Student: The target is a bacterial anti-sigma factor antagonist, possibly just one domain of it: MQSLRRALGLPSVVGCRSVSLDVQTRQTEAGVTVVVPSGRLDVAGAPALKEAIGDAVKNGPPRLVIDLEGVSFVDSTGLGSVIAALKLVRGSRGDLRLAAPNQQVRVVLELTTLDRVFAYYPTVEDALTDF

The starting binder is a 64-residue minibinder: SNPESAALRVIKESYLIVRETIHEAKRKGISRAEARARLRAKAGDDPGIREMMLLMFDVLWPKL

What is the site like?

Tutor: The target's helices present nonpolar L79, I83, V107, V108, L111, L114 and V117, alongside S76, T112 and charged K87. Loops add F73, D75 and T113. Every structure and outcome here is computed, with nothing measured in an assay. Each step mutates the template, the best design so far, beginning with a binder that has no reliably predicted pose.

Student: Does I11D, in the binder's first helix, sacrifice binding strength?

Tutor: Yes, predicted strength drops, so the template stays. The mutation trades a nonpolar side chain for a charge, but neither version docks convincingly, so contacts cannot explain the loss.

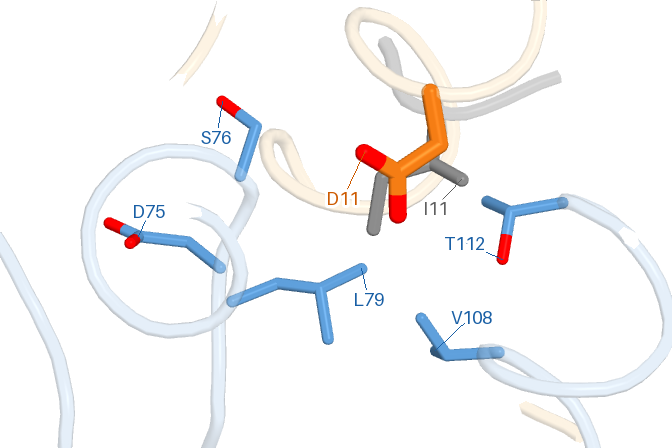
I11D near target D75, S76, L79, V108 and T112, with the old side chain gray, the new one orange and target residues blue. Dashes in these pictures mark polar contacts in a single prediction; the text counts only contacts that most of the models share.

Student: How does M56Y, in the third helix, fare against the template?

Tutor: It fares far better in the prediction and becomes the template. A well-defined pose appears, with Y56 against the target's L79, I83, T112 and L114. The broad ring plausibly helps this binder settle on that largely nonpolar patch.

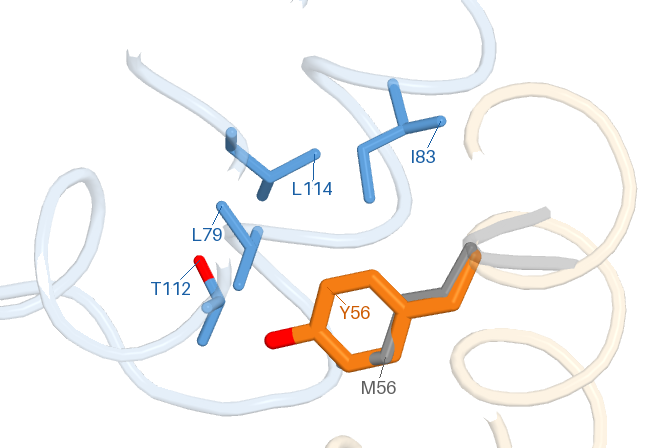
M56Y with target L79, I83, T112 and L114, the old binder overlaid on the new pose.

Student: Does K63V, near the end of that helix, reduce affinity?

Tutor: No, predicted affinity increases, and we keep it. Both side chains only graze the target's R116 and V117, but binder L60 now meets target L114. Removing a positive charge near R116 may also help.

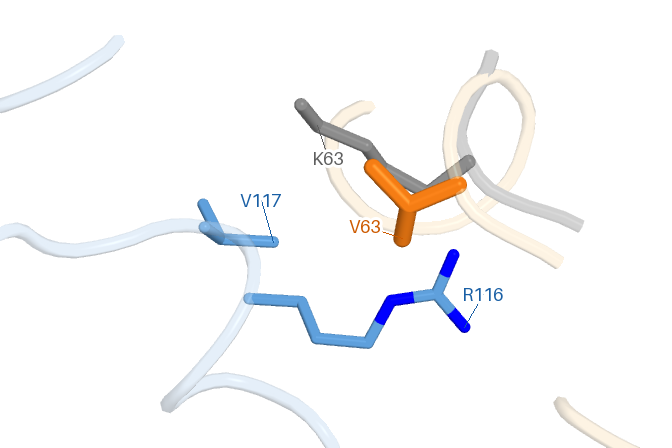
K63V beside target R116 and V117.

Student: Do K12L and Y56M together sacrifice strength?

Tutor: No, modelled strength improves greatly, and both carry forward. K12 had no stable contact, whereas L12 rests on the target's L111. The restored M56 meets T112 in place of the tyrosine's L79, I83 and L114, while binder M52 picks up L79 and G80. Leucine seems a natural partner for L111, but this step cannot separate the two mutations.

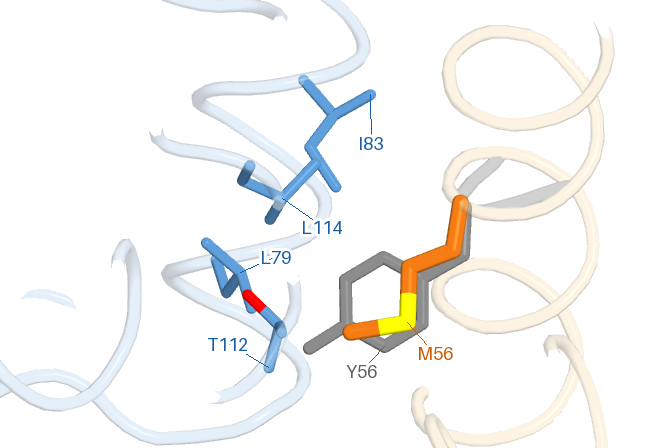
Y56M with target L79, I83, T112 and L114.

Student: How does L12M with D58P compare?

Tutor: It is predicted to fare worse and is dropped. M12 still reaches the target's L111, but P58 loses the aspartate's salt bridge to K87, and the first helix gives up contacts with F73, D75 and V107. Proline may distort the third helix, though either mutation could contribute.

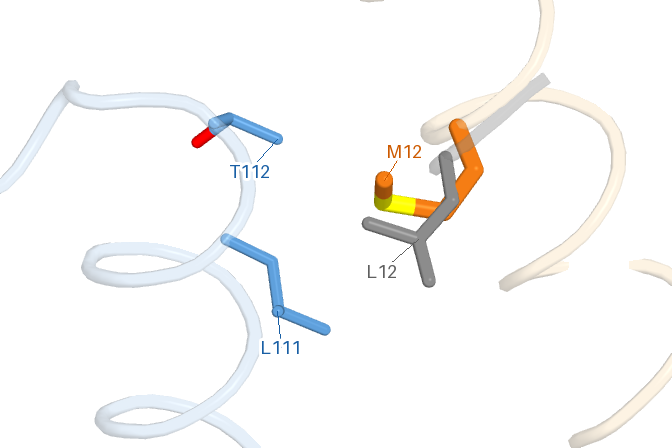
L12M beside target L111 and T112.

Student: Does Y15R, in the first helix, reduce affinity?

Tutor: Yes, computed affinity decreases, so Y15 stays. Tyrosine lies against the target's L111, T112 and T113 and hydrogen-bonds to T113, while arginine keeps only T112. A flexible, charged chain apparently cannot replace a ring that offers both packing and a polar tip.

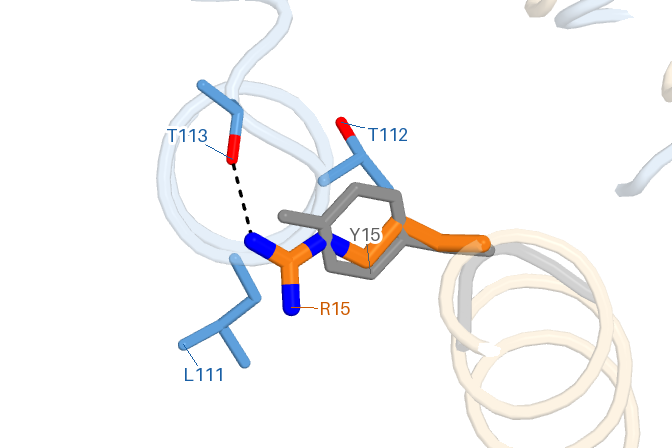
Y15R with target L111, T112 and T113.

Student: Do V10I and I11F sacrifice strength?

Tutor: Yes, the pair is expected to bind more weakly and is set aside. I10 meets the target's S76, which valine only brushed. F11 keeps S76, L79 and V108, loses D75, and adds I83, T112, L114 and a backbone hydrogen bond to S76. However, binder L8, M52 and L55 lose V107, L79 and G80, respectively. The extra bulk may displace its neighbours, so a residue can touch more without improving the design.

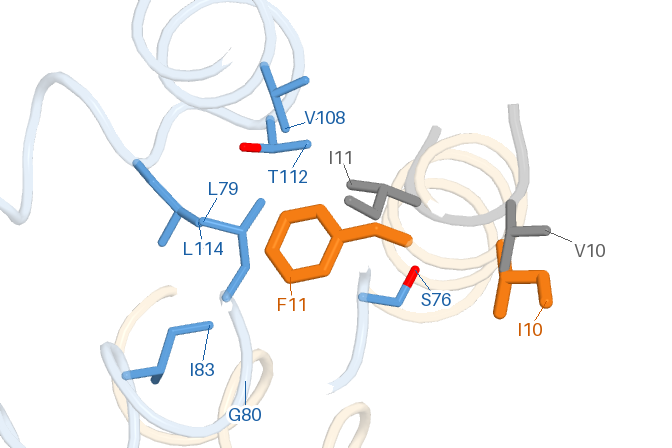
V10I and I11F with target S76, L79, I83, V108, T112 and L114.

Student: How does V59N with V63L fare?

Tutor: Far worse by prediction, so the template stands. V59 sat against the target's I83, K87 and V117, with V63 at the fringe, and the variant has no reliable pose at all. Polar asparagine on that largely greasy surface is a plausible cause, but V63L cannot be excluded.

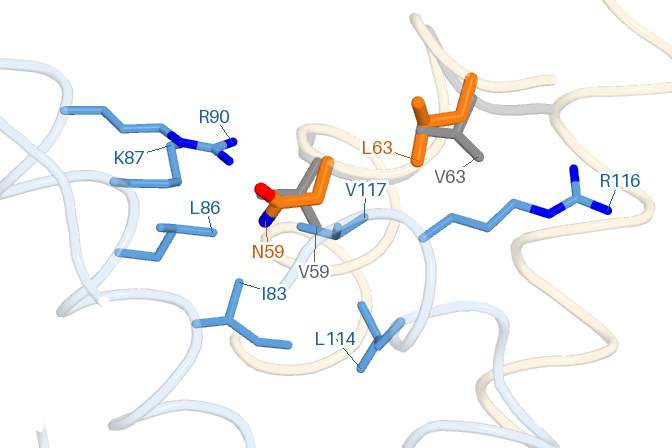
V59N and V63L overlaid on the earlier pose, near target I83, K87, L114, R116 and V117.

Student: Do G48S and L55V, both in the third helix, reduce affinity?

Tutor: No, predicted affinity seems steady, and the template is unchanged. S48 hydrogen-bonds to the target's T77, which glycine hardly reached. V55 keeps G80 and I83 and exchanges A84 for K87, while binder M52 loses L79 and M56 loses T112. Gains and losses may cancel.

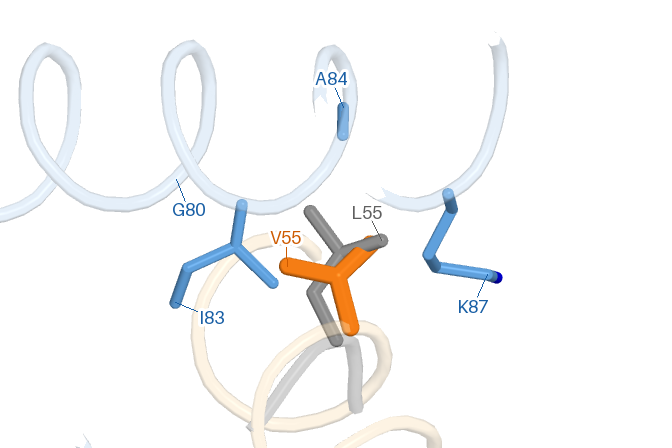
L55V with target G80, I83, A84 and K87.

Student: Do V10W and M56Q sacrifice strength?

Tutor: Yes, modelled strength falls, and neither is kept. W10 finds no lasting partner, where valine skimmed the target's S76. Q56 gives up methionine's packing on T112 and only grazes the patch, and binder M52 loses L79. An amide may suit those nonpolar surroundings poorly, but the tryptophan could also be responsible.

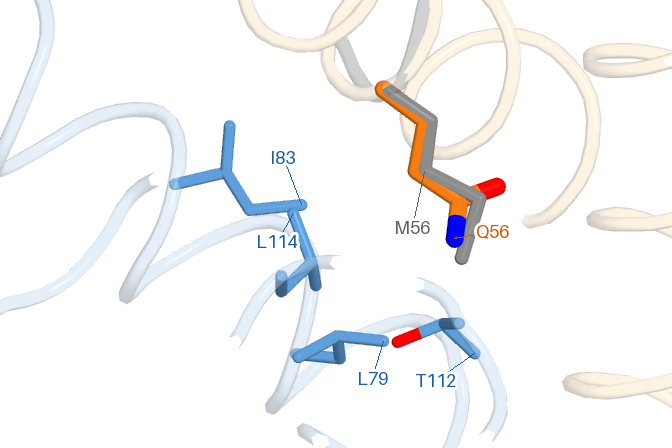
M56Q with target L79, I83, T112 and L114.

Student: How does L60K, in the third helix, compare?

Tutor: It fares far worse in the model, so L60 stays. Leucine packs against the target's T113 and L114. Lysine hydrogen-bonds to T113 but lets go of L114, while binder Y15 loses T113 and V59 loses I83. The new bond seems poor compensation for disturbed packing and a charge beside a nonpolar surface.

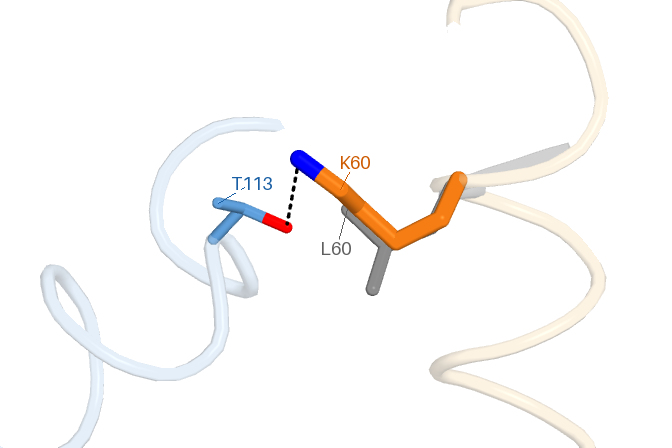
L60K beside target T113, the old binder overlaid on the new pose.

Student: Does L12I reduce affinity?

Tutor: No, computed affinity seems steady, and the template keeps leucine. Both isomers rest on the target's L111, which suggests that nonpolar character matters more here than exact branching.

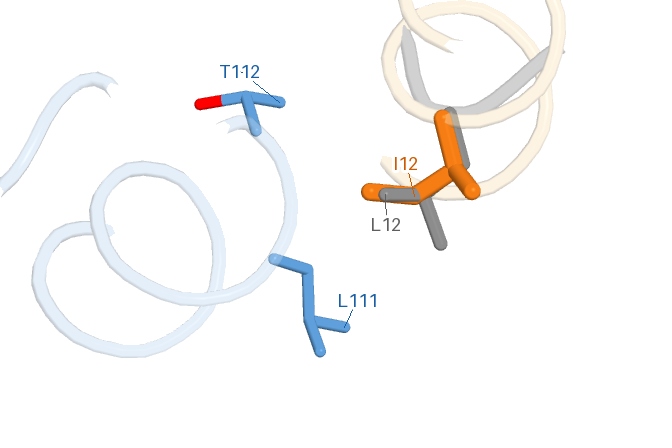
L12I beside target L111 and T112.

Student: Does A7M, early in the first helix, sacrifice strength?

Tutor: No, predicted strength is about preserved, and A7 remains. Alanine touches the target's F73 and D75, while methionine touches D75 and S76. Binder I11 loses D75 and L12 loses L111, so the longer chain seems to rearrange contacts without net benefit.

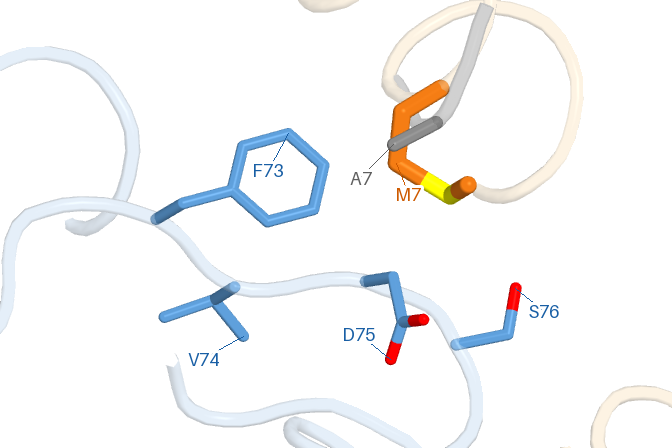
A7M with target F73, V74, D75 and S76.

Student: How does M56A fare?

Tutor: About equally in the prediction, so M56 stays. Alanine loses the target's T112 and scarcely reaches I83. Although tyrosine helped the starting binder, this template apparently needs little bulk here, perhaps because other residues now hold the pose.

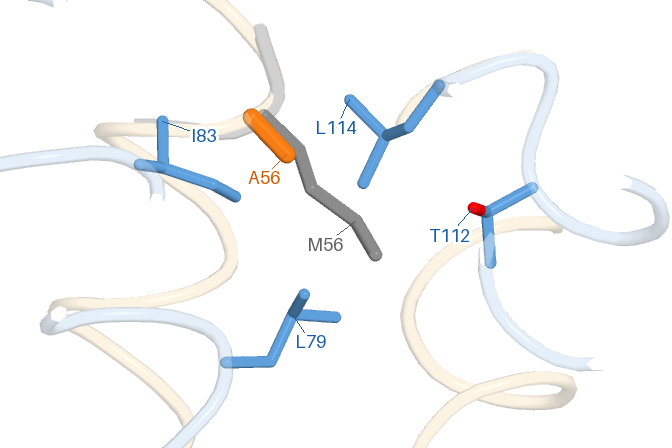
M56A with target L79, I83, T112 and L114.

Student: Does D58G reduce affinity?

Tutor: No, modelled affinity seems steady, and the template holds. The salt bridge to the target's K87 disappears, as does binder V59's contact with that lysine. The bridge therefore looks dispensable, and its loss alone is unlikely to explain the decline with L12M and D58P.

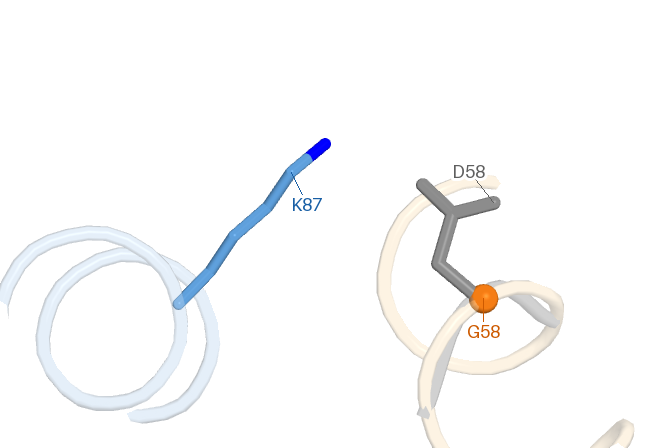
D58G beside target K87.

Student: Does L8F, in the first helix, sacrifice strength?

Tutor: No, expected strength is roughly preserved, and L8 stays. Phenylalanine keeps leucine's contacts with the target's V107 and V108 and adds L111. There seems to be room for a ring, but no clear reward.

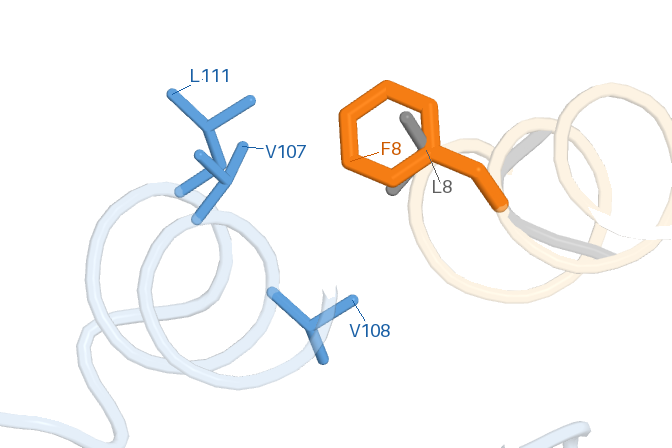
L8F with target V107, V108 and L111.

Student: Which design is best overall?

Tutor: The template from step four, which differs from the start only by K12L and K63V. It has a confidently modelled interface and is predicted to bind far better: SNPESAALRVILESYLIVRETIHEAKRKGISRAEARARLRAKAGDDPGIREMMLLMFDVLWPVL

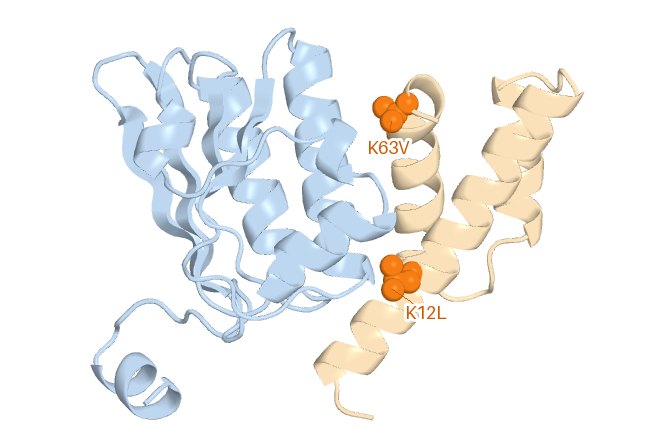
The final complex, with the target pale blue, the binder pale orange and side chains that differ from the start as orange spheres.

Student: What does this target want from a binder?

Tutor: The predictions favor two helices presenting mostly nonpolar side chains. On the binder's first helix, I11 sits on the target's L79 and V108, leucine or isoleucine at 12 covers L111, and leucine or phenylalanine at 8 covers V107 and V108. Y15 supplies a ring and a hydrogen bond to T113. On the third helix, M52 and L55 cover the target's L79, G80 and I83, V59 meets I83 and V117, and L60 reaches L114. Valine is favored over lysine at 63.

Positions 7 and 58 are more forgiving, and 56 accepts alanine once the rest is in place. The clearest things to avoid are charges at 11, 15 and, above all, 60. Asparagine at 59, glutamine at 56, proline at 58 and added bulk at 10 and 11 are also suspect, though each appears only in a paired change. Throughout, the predictions favor preserving the shared nonpolar packing over adding a hydrogen bond at its expense.